The target is the putative Se/S carrier protein-like domain-containing protein from Bacillota.

Target sequence: MLYYIFFKDTKNGQELYQLMKQNGIKCTIAPTPKTEDHCCGISILFYNIEDKALIEKLILENGIEILKFYEKEKDINPNRMRFC

Starting antibody Fv, numbered sequentially along its heavy (H:) and light (L:) chains: VH: EVQLVQSGAEVKKPGESLKISCKGSGYTFTDYYIGWVRQMPGKGLEWMGIIDPQDSAARYSPSFQGQVTISADKSISTAYLQWSSLKASDTAMYYCARFVLGSPRFDFWGQGTLVTVSS VL: DIQMTQSPSSLSASVGDRVTITCRASQSVGSALNWYQQKPGKAPKLLIYAASRLASGVPSRFSGSGSGTDFTLTISSLQPEDFATYYCQQLYDYPWTFGQGTKVEVK

All structures here, and all judgments of whether a mutation raises, lowers or preserves binding, are computed rather than measured.

## Design 1: H:R59L and L:Y92N

What is the expected affinity change for H:R59L with L:Y92N? A decrease. In the starting antibody, our current lead, H:R59 rests against the target's A53 and forms a salt bridge with its E56, while L:Y92 lies against its E61. (Residues without a prefix always belong to the target.) The variant cannot be placed reliably, but leucine has no charge to offer E56, which may be part of the cost.

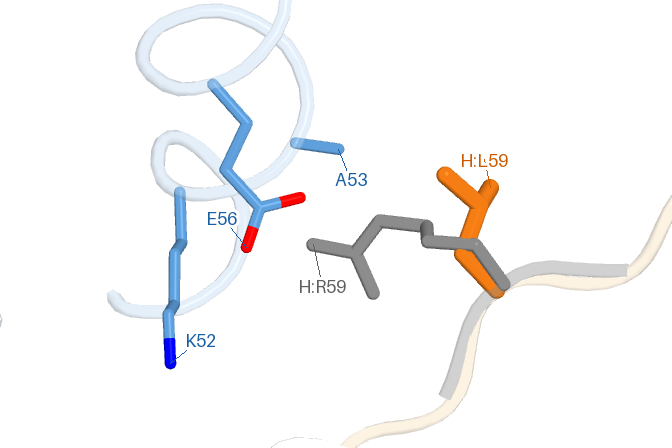
H:R59L overlaid on the earlier pose, with the old side chain gray, the new one orange, and target residues K52, A53 and E56 blue. Here and below, any dashes link polar atoms that lie close in one sampled model; a bond that most other predictions lack is treated as absent in the text.

## Design 2: H:D31Y and H:P104L

Suppose H:D31Y and H:P104L are introduced: what happens to binding? It is predicted to weaken. In the current lead, H:D31 pairs with the positive K68 and H:P104 sits against L60. No dependable structure emerges for the variant. Tyrosine gives up the charge and leucine removes proline's backbone constraint, so either could be responsible.

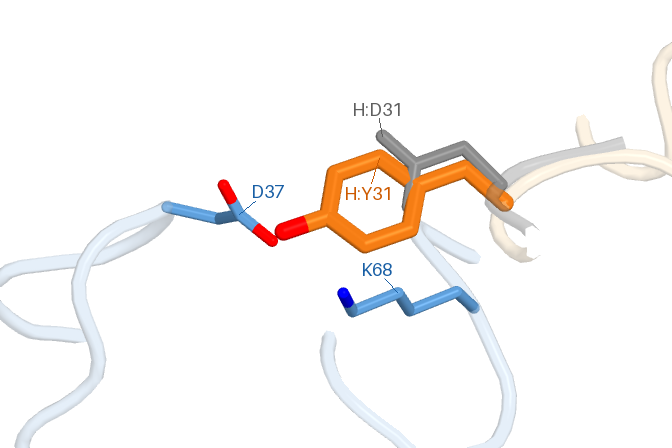
H:D31Y overlaid on the earlier pose, with target D37 and K68.

## Design 3: H:R59K and L:Y92S

Gain, loss or no change from H:R59K with L:Y92S? A predicted loss, with the binding position left uncertain. Lysine keeps the positive charge but lacks the broad, forked tip that arginine presents to E56. Serine, meanwhile, removes the ring that lies against E61. Both are plausible costs.

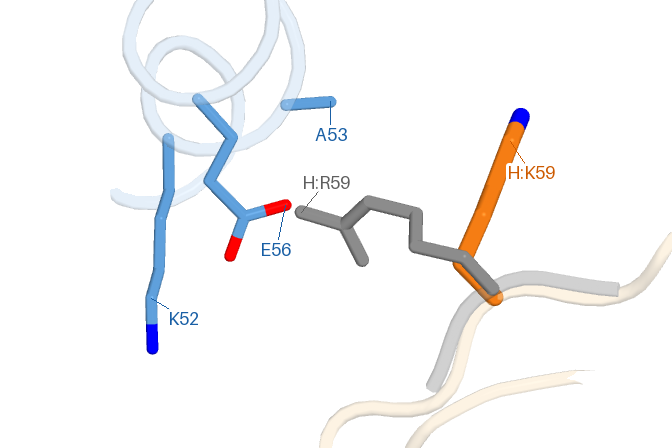
H:R59K overlaid on the earlier pose, with target K52, A53 and E56.

## Design 4: H:R59N and L:D93E

Do H:R59N and L:D93E make the complex less stable? Yes, the modelled association is less stable, and its geometry is unresolved. Asparagine cannot replace the salt bridge to E56. L:D93 sits near the similarly negative E61, and glutamate presumably does nothing to relieve that repulsion.

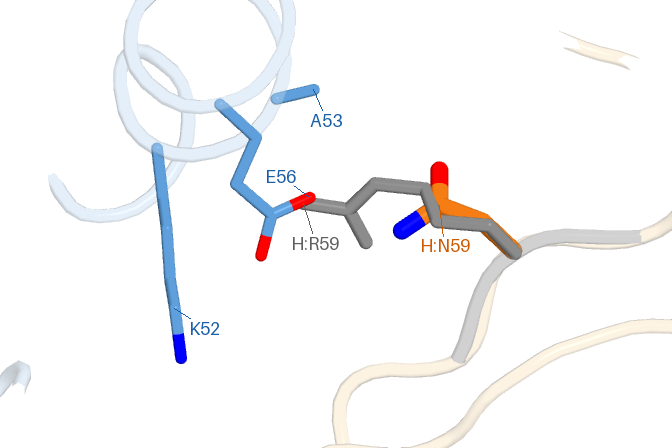
H:R59N overlaid on the earlier pose, with target K52, A53 and E56.

## Design 5: H:D55N

Is it true or false that the H:D55N variant binds more poorly than the current lead? True, according to the prediction. H:D55, in CDR-H2, forms a salt bridge with K52 but also lies near the negative E71. Asparagine keeps roughly the same shape and drops the charge. Although the variant has no trustworthy pose, the result suggests that attraction to K52 outweighs repulsion from E71.

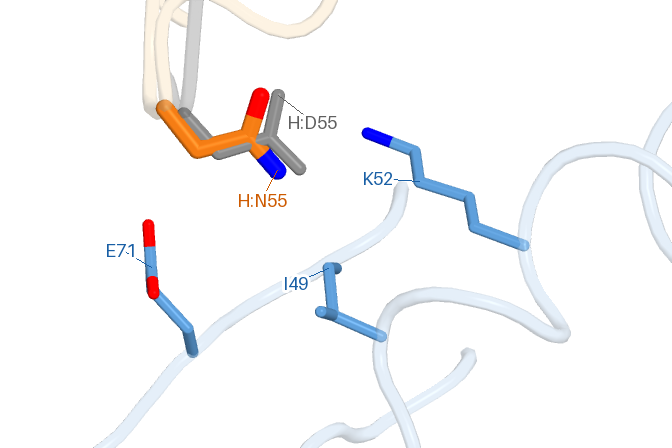
H:D55N overlaid on the earlier pose, with target I49, K52 and E71.

## Design 6: L:G30R and L:Y92F

How does binding shift if the antibody takes on L:G30R and L:Y92F? It is predicted to strengthen, and this design becomes the current lead. L:G30, in CDR-L1, has no consistent contact with the target, whereas arginine reaches out to hydrogen-bond with the backbone of E61. In CDR-L3, phenylalanine lies against E61 as tyrosine does, so the hydroxyl seems dispensable. The new bond is a tempting explanation, but the two mutations arrive together.

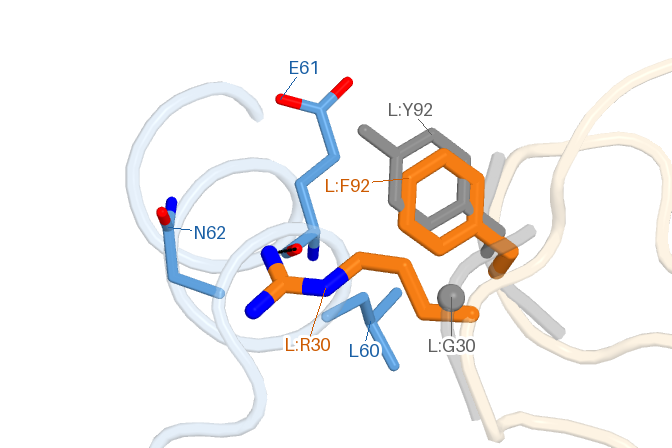
L:Y92F and L:G30R, with target L60, E61 and N62.

## Design 7: H:R59K and L:D93E

What affinity change should we expect from H:R59K with L:D93E? A large computed decrease. With no reliable structure, we can only infer that lysine serves E56 less well than arginine, or that the longer acid crowds its charge against E61.

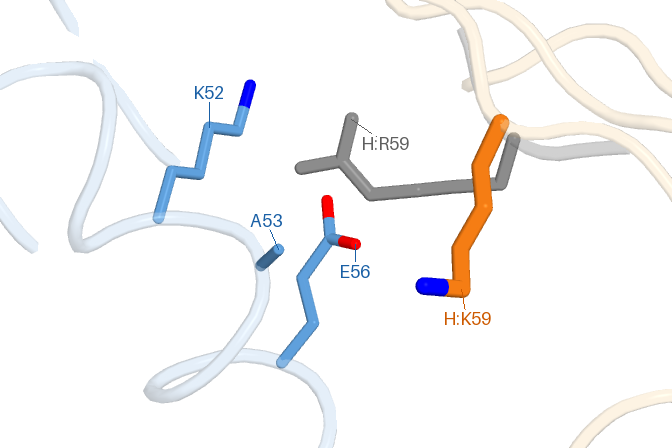
H:R59K overlaid on the earlier pose, with target K52, A53 and E56.

## Design 8: H:Y33R and H:A57E

Suppose we make H:Y33R and H:A57E: how does binding fare? It is predicted to weaken sharply. In the current lead, H:Y33 in CDR-H1 both presses against E56 and hydrogen-bonds to it, while H:A57 just grazes K52. Each new charge looks complementary on paper, yet the variant finds no convincing fit. Opposite charges may be a poor trade for a well-placed tyrosine.

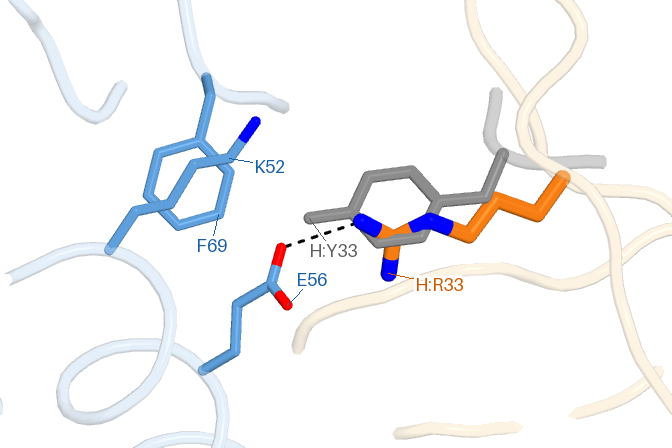
H:Y33R, with target K52, E56 and F69.

## Design 9: L:D93T

Does L:D93T bring a gain, a loss or no change? A large predicted gain, making this the current lead. Aspartate holds a negative charge near E61. Threonine instead hydrogen-bonds to that glutamate and nestles against it, and neighbouring L:Y94 gains packing against L60. This mutation comes alone, so it earns the credit, probably for turning a repulsion into a favorable contact.

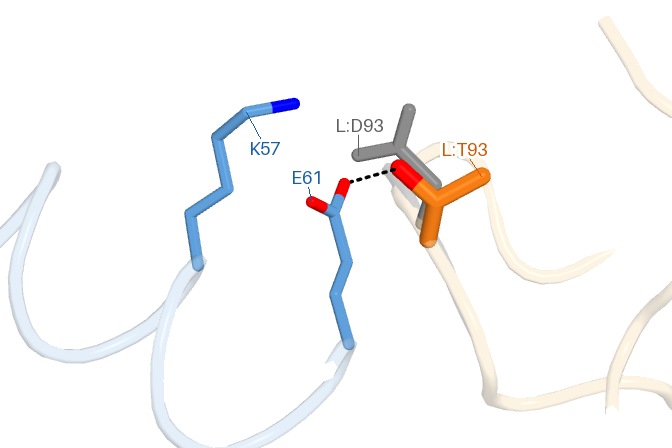
L:D93T, with target K57 and E61.

## Design 10: H:G102E and L:L91M

Is the association less stable with H:G102E and L:L91M? Yes, far less stable in the prediction. H:G102, in CDR-H3, only brushes I64, E65 and I66, and L:L91 scarcely reaches L60. The variant's contacts cannot be established. A glutamate beside E65 could be repelled, though losing glycine's flexibility or adding methionine may also matter.

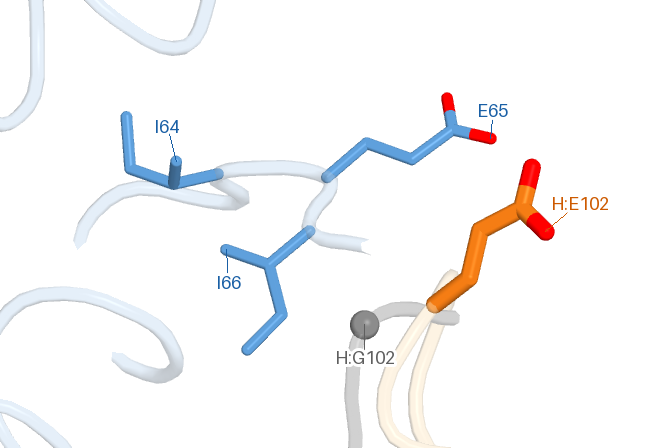
H:G102E overlaid on the earlier pose, with target I64, E65 and I66.

## Design 11: H:G102I and L:Y94G

If a colleague asks whether H:G102I with L:Y94G binds more poorly than the current lead, what do we say? Yes, predicted binding is much poorer, and no clear pose emerges. L:Y94 hydrogen-bonds to E56 and leans on L60, and glycine has no side chain for either job. A branched isoleucine in place of H:G102 may also strain its loop.

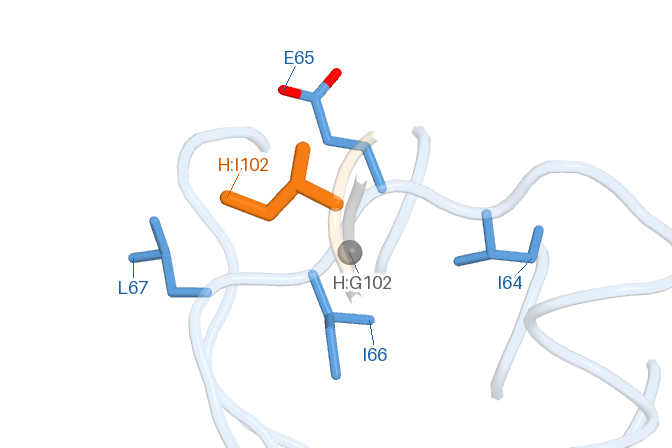
H:G102I overlaid on the earlier pose, with target I64, E65, I66 and L67.

## Design 12: L:R53K and L:W96F

Which way does binding move with L:R53K and L:W96F? It is expected to strengthen, and both mutations join the current lead. Neither arginine nor lysine at L:53, in CDR-L2, holds a lasting target contact. At L:96, phenylalanine sits against L60 just as tryptophan does. The smaller ring may fit more comfortably, but the contacts do not explain the gain.

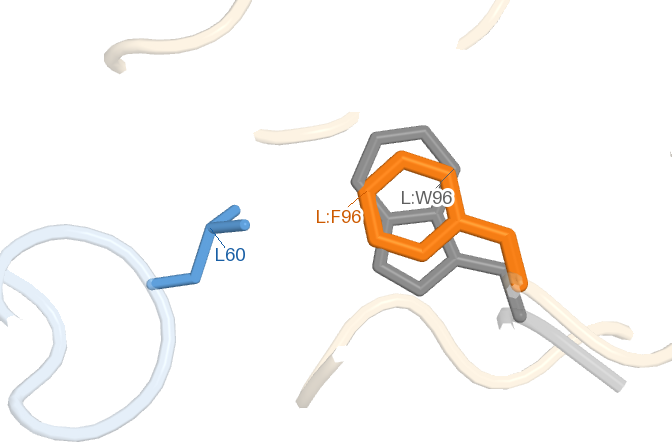
L:W96F, with target L60.

## Design 13: L:Y94D and L:F96Y

What is the expected effect on affinity of L:Y94D with L:F96Y? A large decrease. Aspartate at L:94 loses both the hydrogen bond to E56 and the packing against L60, and it brings a negative charge toward an acidic patch. Tyrosine at L:96 still meets L60. That makes L:94 the likelier culprit, although the added hydroxyl at L:96 could carry its own cost.

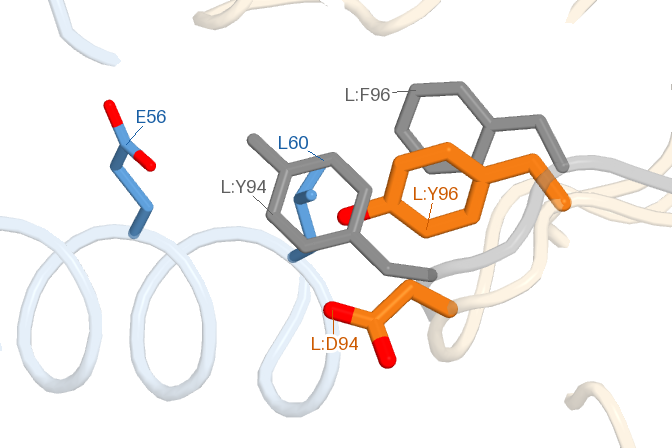
L:Y94D and L:F96Y, with target E56 and L60.

## Design 14: H:D31N and H:D55S

Suppose the antibody carries H:D31N and H:D55S: what becomes of binding? It is predicted to fall steeply. Two salt bridges vanish, as H:N31 only skims K68 and H:S55 lets go of K52. Elsewhere, H:R59 loses its packing against A53, and L:T93 its packing against E61. A new salt bridge between L:K53 and E65 apparently cannot compensate.

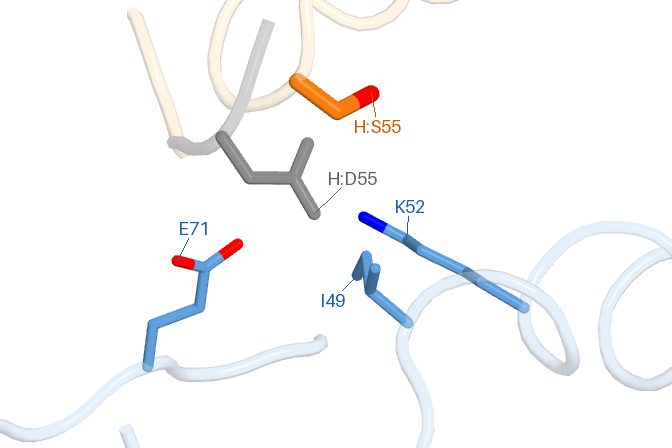
H:D55S, with target I49, K52 and E71.

## Design 15: H:R59K and H:G102T

Gain, loss or neither from H:R59K with H:G102T? A computed loss. Threonine makes closer contacts than glycine, lying against E65 and hydrogen-bonding to the backbone of I66, so a side chain can fit here. Lysine, however, loses the salt bridge to E56 and hardly reaches A53. That loss may outweigh the new contacts, but threonine's effect alone is unknown.

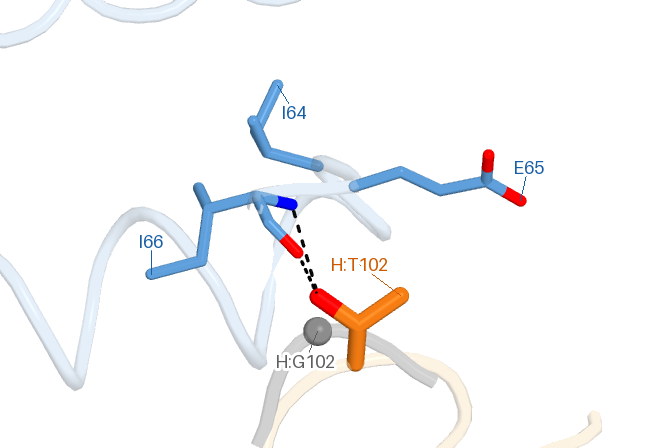
H:G102T, with target I64, E65 and I66.

## Design 16: H:Y33H

Does H:Y33H destabilize the complex? Yes, predicted stability falls. Histidine keeps the hydrogen bond to E56 but loses tyrosine's packing against it. The surroundings shift too: H:D52 comes near the like charge of E56 and H:D55 stops packing against K52, while H:R59 gains a hydrogen bond to the A53 backbone and H:L101 settles against E56. Tyrosine's larger ring seems to matter beyond its hydrogen bond.

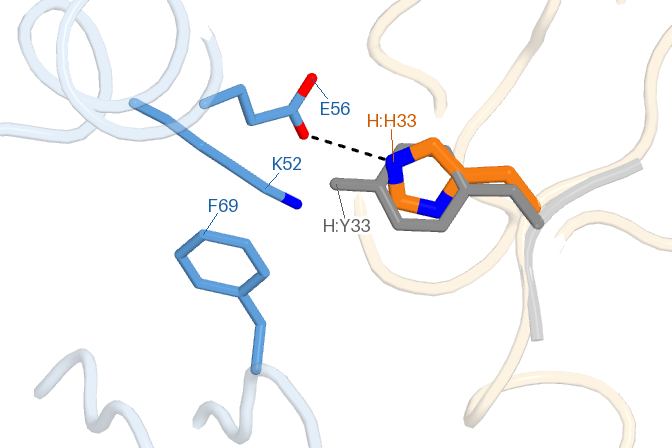
H:Y33H, with target K52, E56 and F69.

## Design 17: H:G102P and L:F96A

True or false: does H:G102P with L:F96A bind more poorly than the current lead? True, by a wide predicted margin, and the variant cannot be positioned with confidence. Proline restricts a backbone that glycine leaves flexible beside I64, E65 and I66, while alanine removes the ring that meets L60. Either could upset the fit.

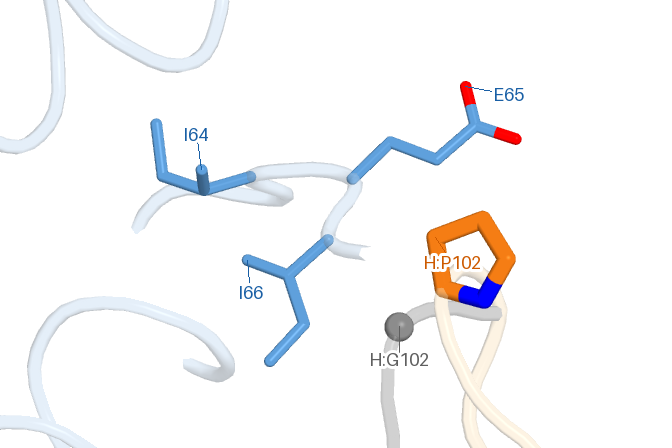
H:G102P overlaid on the earlier pose, with target I64, E65 and I66.

## Design 18: H:Y33A and L:F96M

How does binding respond to H:Y33A with L:F96M? It is predicted to weaken greatly, leaving no well-defined complex. Alanine can supply neither tyrosine's hydrogen bond nor its broad contact with E56. Methionine remains hydrophobic, but may cover L60 less well than a rigid ring.

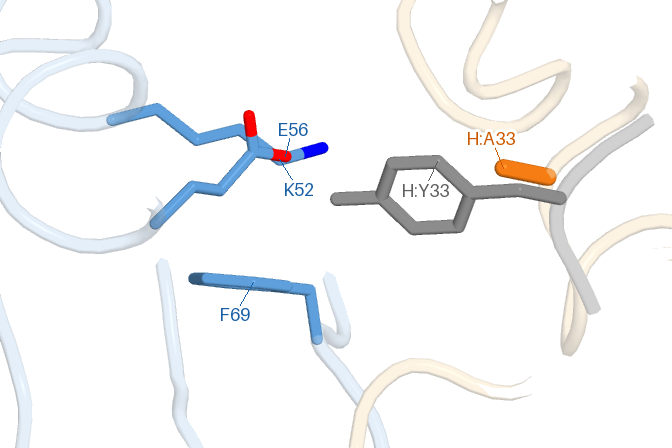
H:Y33A, with target K52, E56 and F69.

## What this target wants

The best overall is design 12, which carries L:G30R, L:R53K, L:Y92F, L:D93T and L:W96F with an unchanged heavy chain. Its predicted binding is far better than the starting antibody's, and its interface is modelled with confidence.

Final sequence: VH: EVQLVQSGAEVKKPGESLKISCKGSGYTFTDYYIGWVRQMPGKGLEWMGIIDPQDSAARYSPSFQGQVTISADKSISTAYLQWSSLKASDTAMYYCARFVLGSPRFDFWGQGTLVTVSS VL: DIQMTQSPSSLSASVGDRVTITCRASQSVRSALNWYQQKPGKAPKLLIYAASKLASGVPSRFSGSGSGTDFTLTISSLQPEDFATYYCQQLFTYPFTFGQGTKVEVK

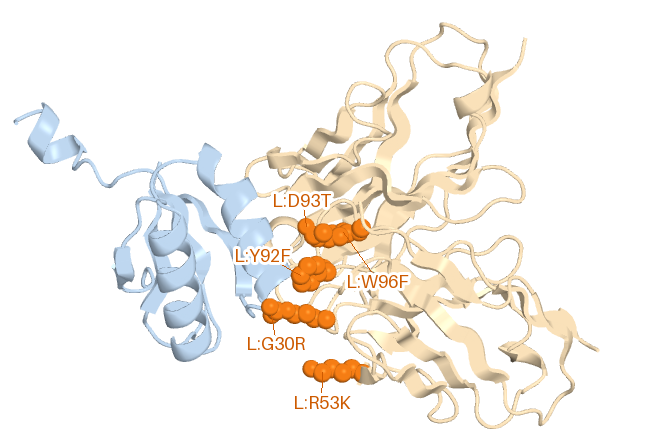
The final complex, with the target pale blue, the antibody pale orange and the side chains that differ from the start as orange spheres.

The predictions favor a hydrophobic center surrounded by matched polar contacts. At the center, H:L101 lies against I59, L60, I66 and F69, while H:P104, L:Y94 and L:F96 gather around L60. Farther out, the target's lysines are met by acids, with H:D31 at K68 and both H:D52 and H:D55 at K52. E56 is best served by arginine at H:59 and tyrosines at H:33 and L:94. Beside E61, the favored pairing is an aromatic ring at L:92 and a small, neutral hydrogen-bond donor at L:93, where threonine gives the clearest single improvement.

The predictions argue against an acid at L:93, neutralizing H:D55, or trading H:Y33 for histidine. Replacing H:R59, H:D31, H:G102 or L:Y94, or stripping the ring from L:92 or L:96, also accompanies weaker predicted binding every time, though those warnings rest on paired mutations and are less certain.